The target was a KTSC domain-containing protein from Streptomyces. The site combined a helix, aromatic strand residues and a positively charged loop.

Target sequence: MAAVSSVDQATPDTSAAGGVLLHEQVRSSNVRSVGYSPEERVLEVAFHSGGVYRYDNVPADVHRALMRAPSKGGFLARSVKGRYSYRQVSG

Starting nanobody: EVQLVESGGGLVQAGGSLRLSCAASGFTVSSSLMGWYRQAPGKQRVVVASIGSDGRTHYPDSVKGRFTISRDNAKNTVYLQMNSLKPEDTAVYYCAKDDSSNLFGWHWGQGTQVTVSS

This is the structural model for those sequences.
Amino acid sequence: MAAVSSVDQATPDTSAAGGVLLHEQVRSSNVRSVGYSPEERVLEVAFHSGGVYRYDNVPADVHRALMRAPSKGGFLARSVKGRYSYRQVSG
Amino acid sequence: EVQLVESGGGLVQAGGSLRLSCAASGFTVSSSLMGWYRQAPGKQRVVVASIGSDGRTHYPDSVKGRFTISRDNAKNTVYLQMNSLKPEDTAVYYCAKDDSSNLFGWHWGQGTQVTVSS
Repeated sequence: MAAVSSVDQATPDTSAAGGVLLHEQVRSSNVRSVGYSPEERVLEVAFHSGGVYRYDNVPADVHRALMRAPSKGGFLARSVKGRYSYRQVSG
Repeated sequence: EVQLVESGGGLVQAGGSLRLSCAASGFTVSSSLMGWYRQAPGKQRVVVASIGSDGRTHYPDSVKGRFTISRDNAKNTVYLQMNSLKPEDTAVYYCAKDDSSNLFGWHWGQGTQVTVSS
């Protein structure tokens, strides 16, 4: 069985200082993909609805918990909303 | 109908203190995620404090140790105590109630101006 990773590639030209972060596709009804920069502590979330949001000052353990959460939308509502400032960067 | 009415803003010298109040009606503050946001001219509205229904609070590093969110459930009111104020704290401050139907939705108050002079 050949292991073939079939993902929509983000632009490979990423810049940690406000450019496009590399995203990992996720299984979620609300969230399409997630990017994270541990150096900048920036979390970026792309939604199936088309919006892309960047959250500032997000610790690495919060990103890890999001990626392990059974509900990405639920985690964002309970553990991210109201805690980190964010901006819409696309959508 | 959800209503949030902020008060307590004003002009204060750097190093001073202010206490903002948010009188809430149409819901119970102790059952909701509540927050304080601020917006300086030309900038995005950003969170400065939140308090969950479980009473846990959160602050960004820029205000941690200087700002304290609290609530008085008998008065259905949320407060923001702001100490050691700096000119960069100058902004319109908004009380916010979570809109649980939306990951980005909040019910907002009208805002109260805080101006910190050096």

Numbering ran sequentially along each chain rather than by an antibody scheme. The structures and binding outcomes were all computational predictions, not measured by experiment. The nanobody's CDR3 lay against target Lys81 and the neighboring helix and strands, while CDR2 met target Gly82 and Arg83. Each variant was made from the parent, meaning the best design so far.

D98W and W106D changed binder Asp98, which formed a salt bridge with target Lys81, and binder Trp106, which rested against Lys81 and Gly82. The variant ranked far below the parent. It had no reliable pose, though losing both charge pairing and packing around the lysine was a plausible cause.

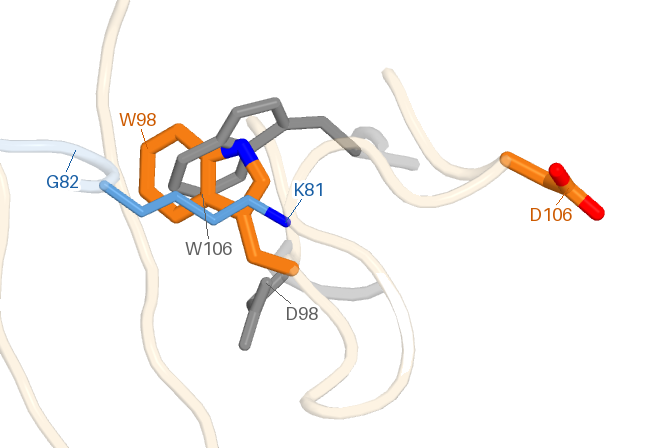
D98W and W106D laid onto the parent's pose, with old side chains gray, new ones orange, and target Lys81 and Gly82 blue. In every panel, a dashed line is a polar contact in that particular model; the description keeps to bonds found in a majority of the models.

H58F replaced a histidine hydrogen-bonded to the backbone of target Arg83, and L103I a leucine nestled against target Phe47, Leu76 and Ala77. This pair ranked lower. Its placement was too uncertain to show why.

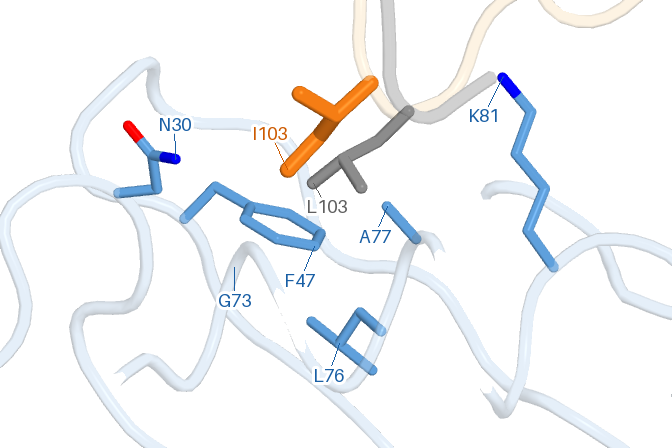
L103I beside target Phe47, Leu76 and Ala77.

S100P altered a CDR3 serine with no steady contact, while F104H changed the ring lying against target Phe47, Tyr53 and Tyr86. The variant scored far above the parent and replaced it. Binder His104 kept that packing and hydrogen-bonded to target Tyr55, while new bonds ran from the binder backbone to target Tyr86 and Lys81. A polar ring probably suited this spot, although the proline may also have stiffened the loop.

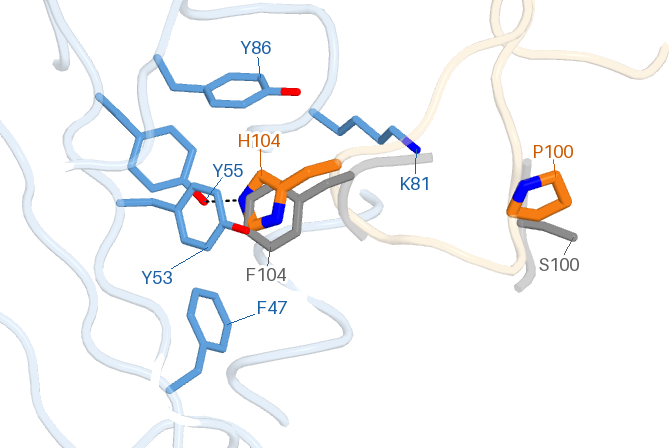
F104H and S100P with target Phe47, Tyr53, Tyr55 and Tyr86.

In CDR2, G52F and R56D changed residues that made no consistent contact in this parent. Expected to be a stronger binder, the variant was carried forward. Binder Phe52 now leaned on target Arg83, and Asp56 formed a salt bridge with it. Either the added packing or the complementary charge could have helped.

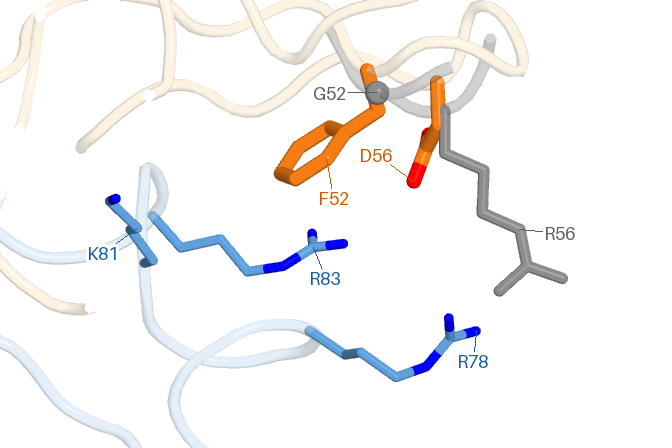
G52F and R56D with target Arg78, Lys81 and Arg83.

L33Y enlarged a CDR1 leucine that grazed target Lys81 and Gly82, and F52M removed the ring against target Arg83. The result ranked worse. Binder Tyr33 hydrogen-bonded to the Lys81 backbone, but Met52 only brushed Arg83 and Asp98 lost its packing against Lys81. Those losses may have outweighed the new bond.

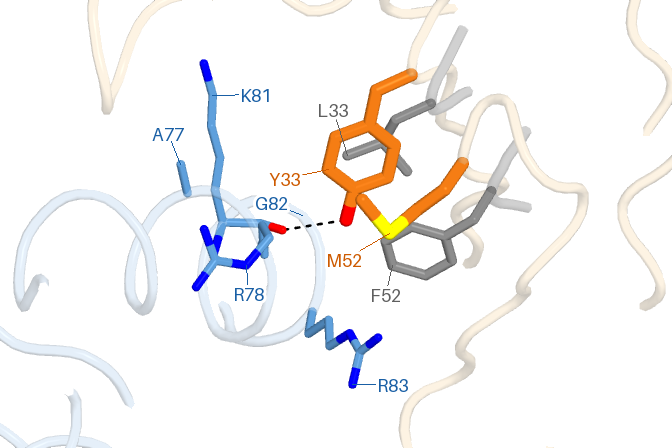
L33Y and F52M near target Lys81, Gly82 and Arg83.

D56E lengthened the acid paired with target Arg83, and G105R replaced a glycine whose backbone bonded to target Lys81. This variant ranked higher and became the parent. Both interactions persisted, while binder Leu103 lost a backbone bond to Lys81, so the contacts did not explain the gain.

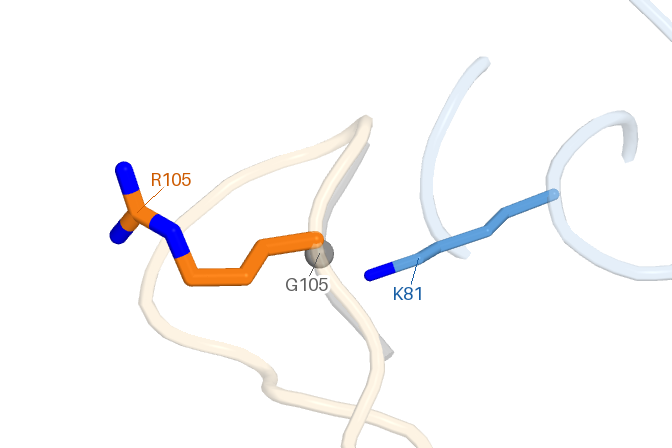
G105R beside target Lys81.

H58Y and L103W enlarged the histidine against target Arg83 and the leucine against target Phe47, Leu76 and Ala77. The variant scored far below the parent. No dependable pose emerged; tryptophan may have been too bulky for the leucine's niche.

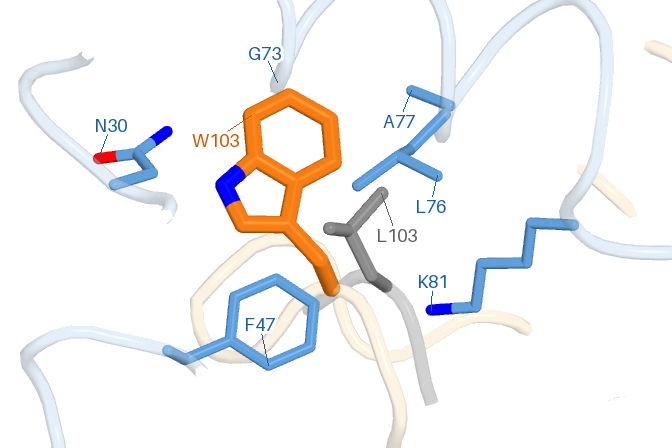
L103W with target Phe47, Gly73, Leu76 and Ala77.

E56Y and H58I changed two partners of target Arg83, the salt-bridging glutamate and the histidine packed alongside. Together they ranked far worse. Binder Ile58 still lay against the arginine, but Tyr56 hardly reached it, suggesting that the lost charge pairing mattered.

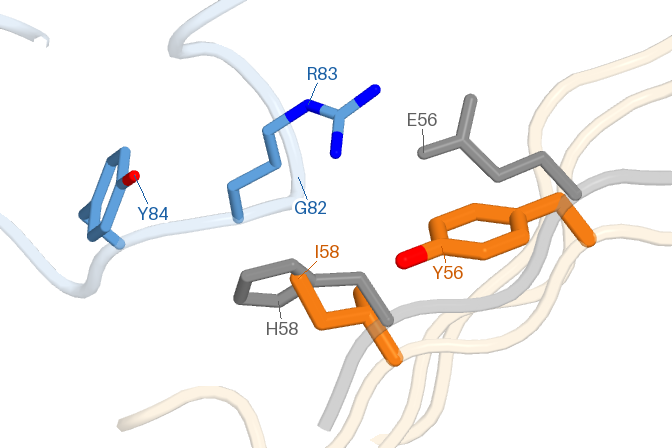
H58I and E56Y near target Gly82, Arg83 and Tyr84.

D99E extended a residue whose backbone bonded to target Lys81, and L103E put an acid where leucine met target Phe47, Leu76 and Ala77. A much weaker binder was expected. The backbone bond survived, and binder Glu103 hydrogen-bonded to target Asn30, but of the old packing only that with Leu76 remained. A carboxylate probably fitted this greasy patch poorly.

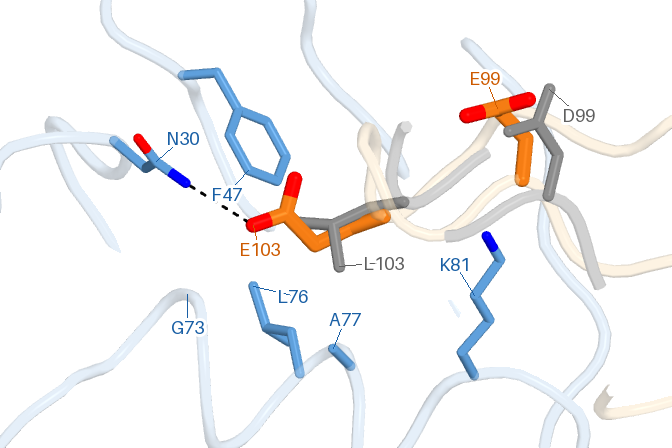
L103E and D99E with target Asn30, Phe47, Leu76 and Lys81.

D98W and N102Q changed CDR3 residues that held target Lys81, by a salt bridge and a backbone hydrogen bond respectively. The variant ranked far lower. It could not be placed reliably, and suspicion fell on D98W, shared with the first variant, though neither isolated it.

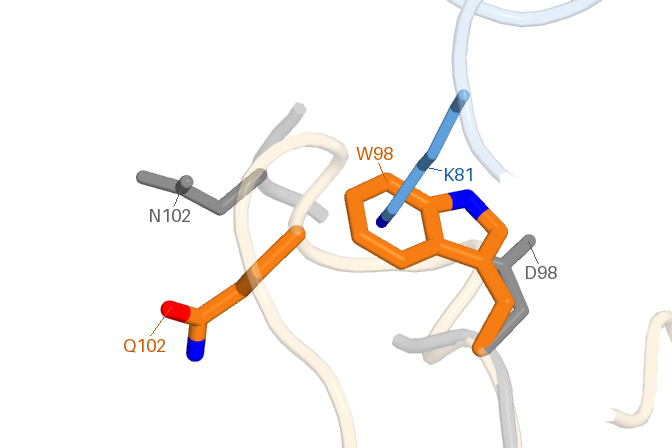
D98W and N102Q laid onto the parent's pose beside target Lys81.

D98Y replaced the same acid, while H104I removed the histidine that sat among the target's aromatic rings and bonded to its Tyr55. This combination scored far below the parent. With no trustworthy pose, the loss of either polar interaction remained a possible cause.

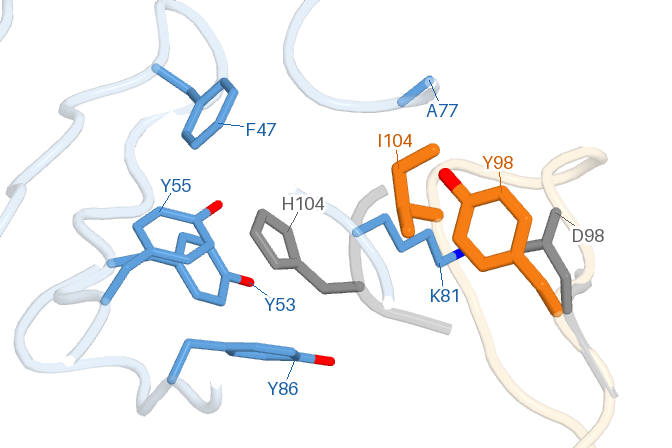
H104I and D98Y laid onto the parent's pose, with target Tyr55, Lys81 and Tyr86.

F52L trimmed the side chain against target Arg83, and H104F restored phenylalanine where histidine bonded to target Tyr55. The pair ranked far worse. Binder Leu52 only skimmed Arg83, while Phe104 kept the aromatic packing without the Tyr55 bond. Both losses likely contributed.

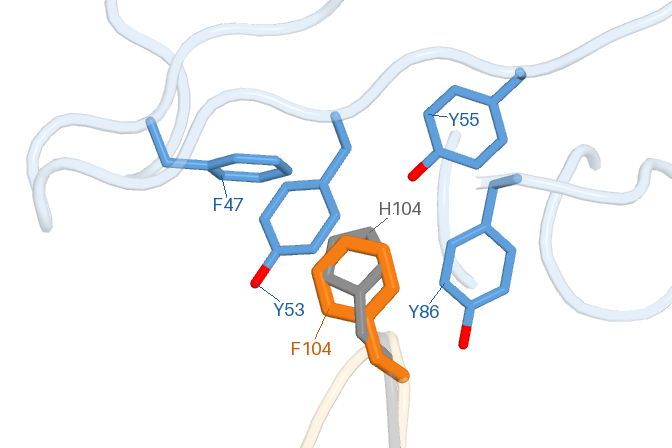
H104F among target Phe47, Tyr53, Tyr55 and Tyr86.

L33P changed the leucine lightly touching target Lys81 and Gly82, and D99I the aspartate whose backbone bonded to Lys81. The variant was expected to be a weaker binder. Its Ile99 kept that bond, but Pro33 made no lasting contact and Asp98 no longer packed against the lysine, perhaps because the loops had shifted.

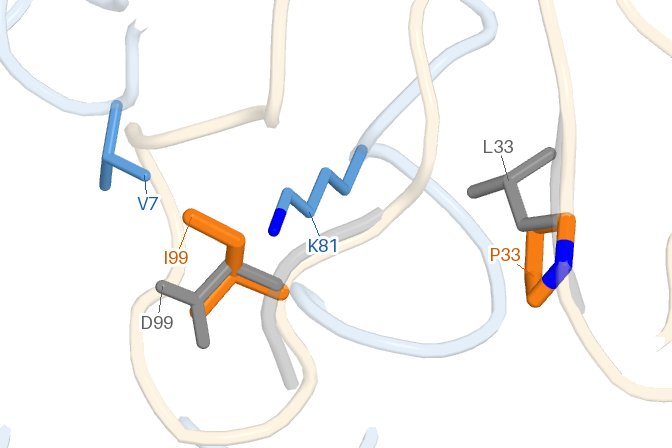
D99I and L33P with target Val7 and Lys81, the parent laid onto the variant's pose.

S50M replaced a serine hydrogen-bonded to the backbone of target Gly82, and F52M the ring on target Arg83. The result ranked far lower. The nanobody adopted a different pose, with both methionines against target Ala65 and Phe75. Since F52M had appeared earlier without such a move, crowding at binder position 50 seemed the likelier trigger.

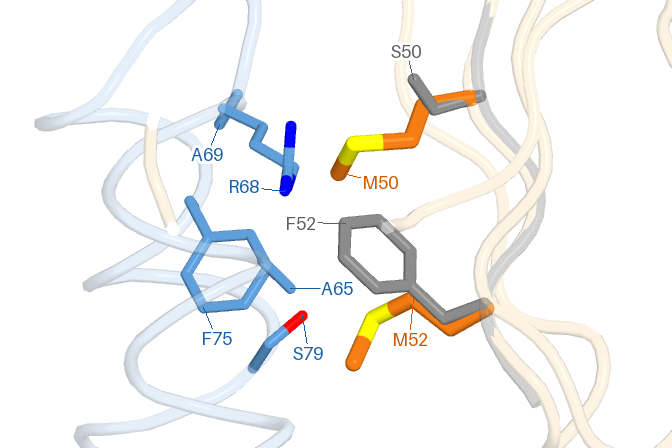
S50M and F52M with target Ala65, Arg68, Ala69 and Phe75, the parent laid onto the variant's pose.

H58F and H104F exchanged the histidines contacting target Arg83 and Tyr55, respectively. This variant scored below the parent. Binder Phe58 packed against target Arg83 and Tyr84, but Phe104 could not hydrogen-bond to Tyr55, and binder Val47 lost its packing against target Ser85. The extra surface at position 58 apparently did not compensate.

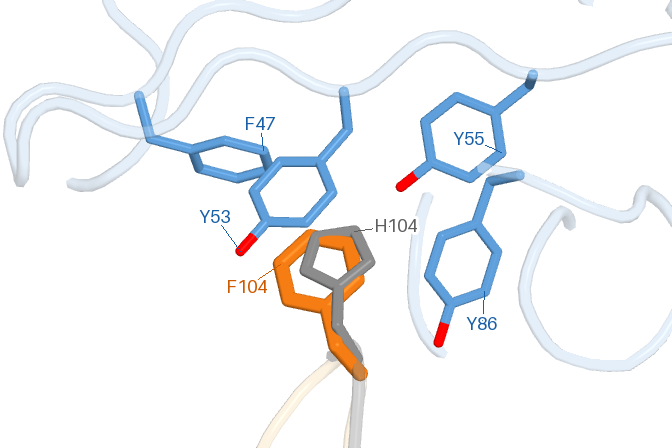
H104F beside target Phe47, Tyr53, Tyr55 and Tyr86.

E56W and H58Q altered the glutamate paired with target Arg83 and the histidine resting on it. The variant ranked far worse. Binder Gln58 gained a hydrogen bond to the arginine, while Trp56 made only glancing contact. A neutral bond was probably a poor substitute for the salt bridge.

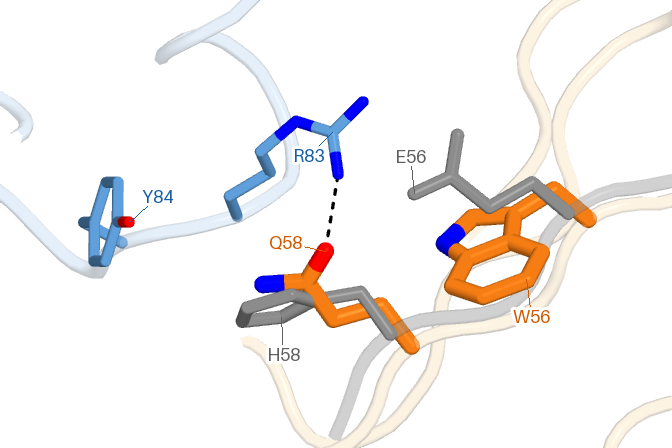
H58Q and E56W near target Arg83 and Tyr84.

The best design overall was the variant that introduced D56E and G105R. Relative to the start it carried G52F, R56E, S100P, F104H and G105R, and it ranked far higher, with a confidently predicted interface.

Final sequence: EVQLVESGGGLVQAGGSLRLSCAASGFTVSSSLMGWYRQAPGKQRVVVASIFSDGETHYPDSVKGRFTISRDNAKNTVYLQMNSLKPEDTAVYYCAKDDPSNLHRWHWGQGTQVTVSS

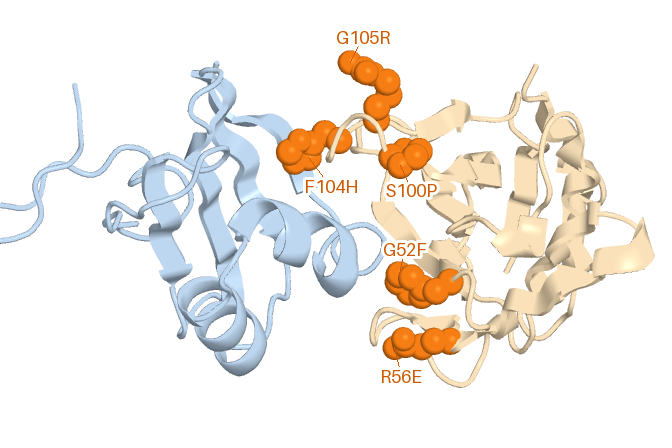
The final complex, with the target pale blue, the binder pale orange and side chains that differ from the start as orange spheres.

The predictions favored a binder that met the loop's basic residues with both an acid and a packing surface. Target Lys81 took binder Asp98 and Trp106, along with backbone hydrogen bonds from CDR3 positions 99, 102 and 105. Target Arg83 took an acid at binder position 56, flanked by Phe52 and His58. Binder Leu103 suited the hydrophobic patch between helix and strand, and His104 offered the aromatic cluster a ring that could also bond to target Tyr55. A small, polar Ser50 on the binder reached the loop backbone, while framework Gln44, Val46 and Val47 covered target Ser85 and Arg87.

The predictions disfavored aromatics in place of the binder's acids at 56 and 98, charge or a different shape at 103, nonpolar residues at 104, aliphatic replacements for Phe52, and bulk at 50. Because the edits always came in pairs, each of these single-position preferences remained an inference.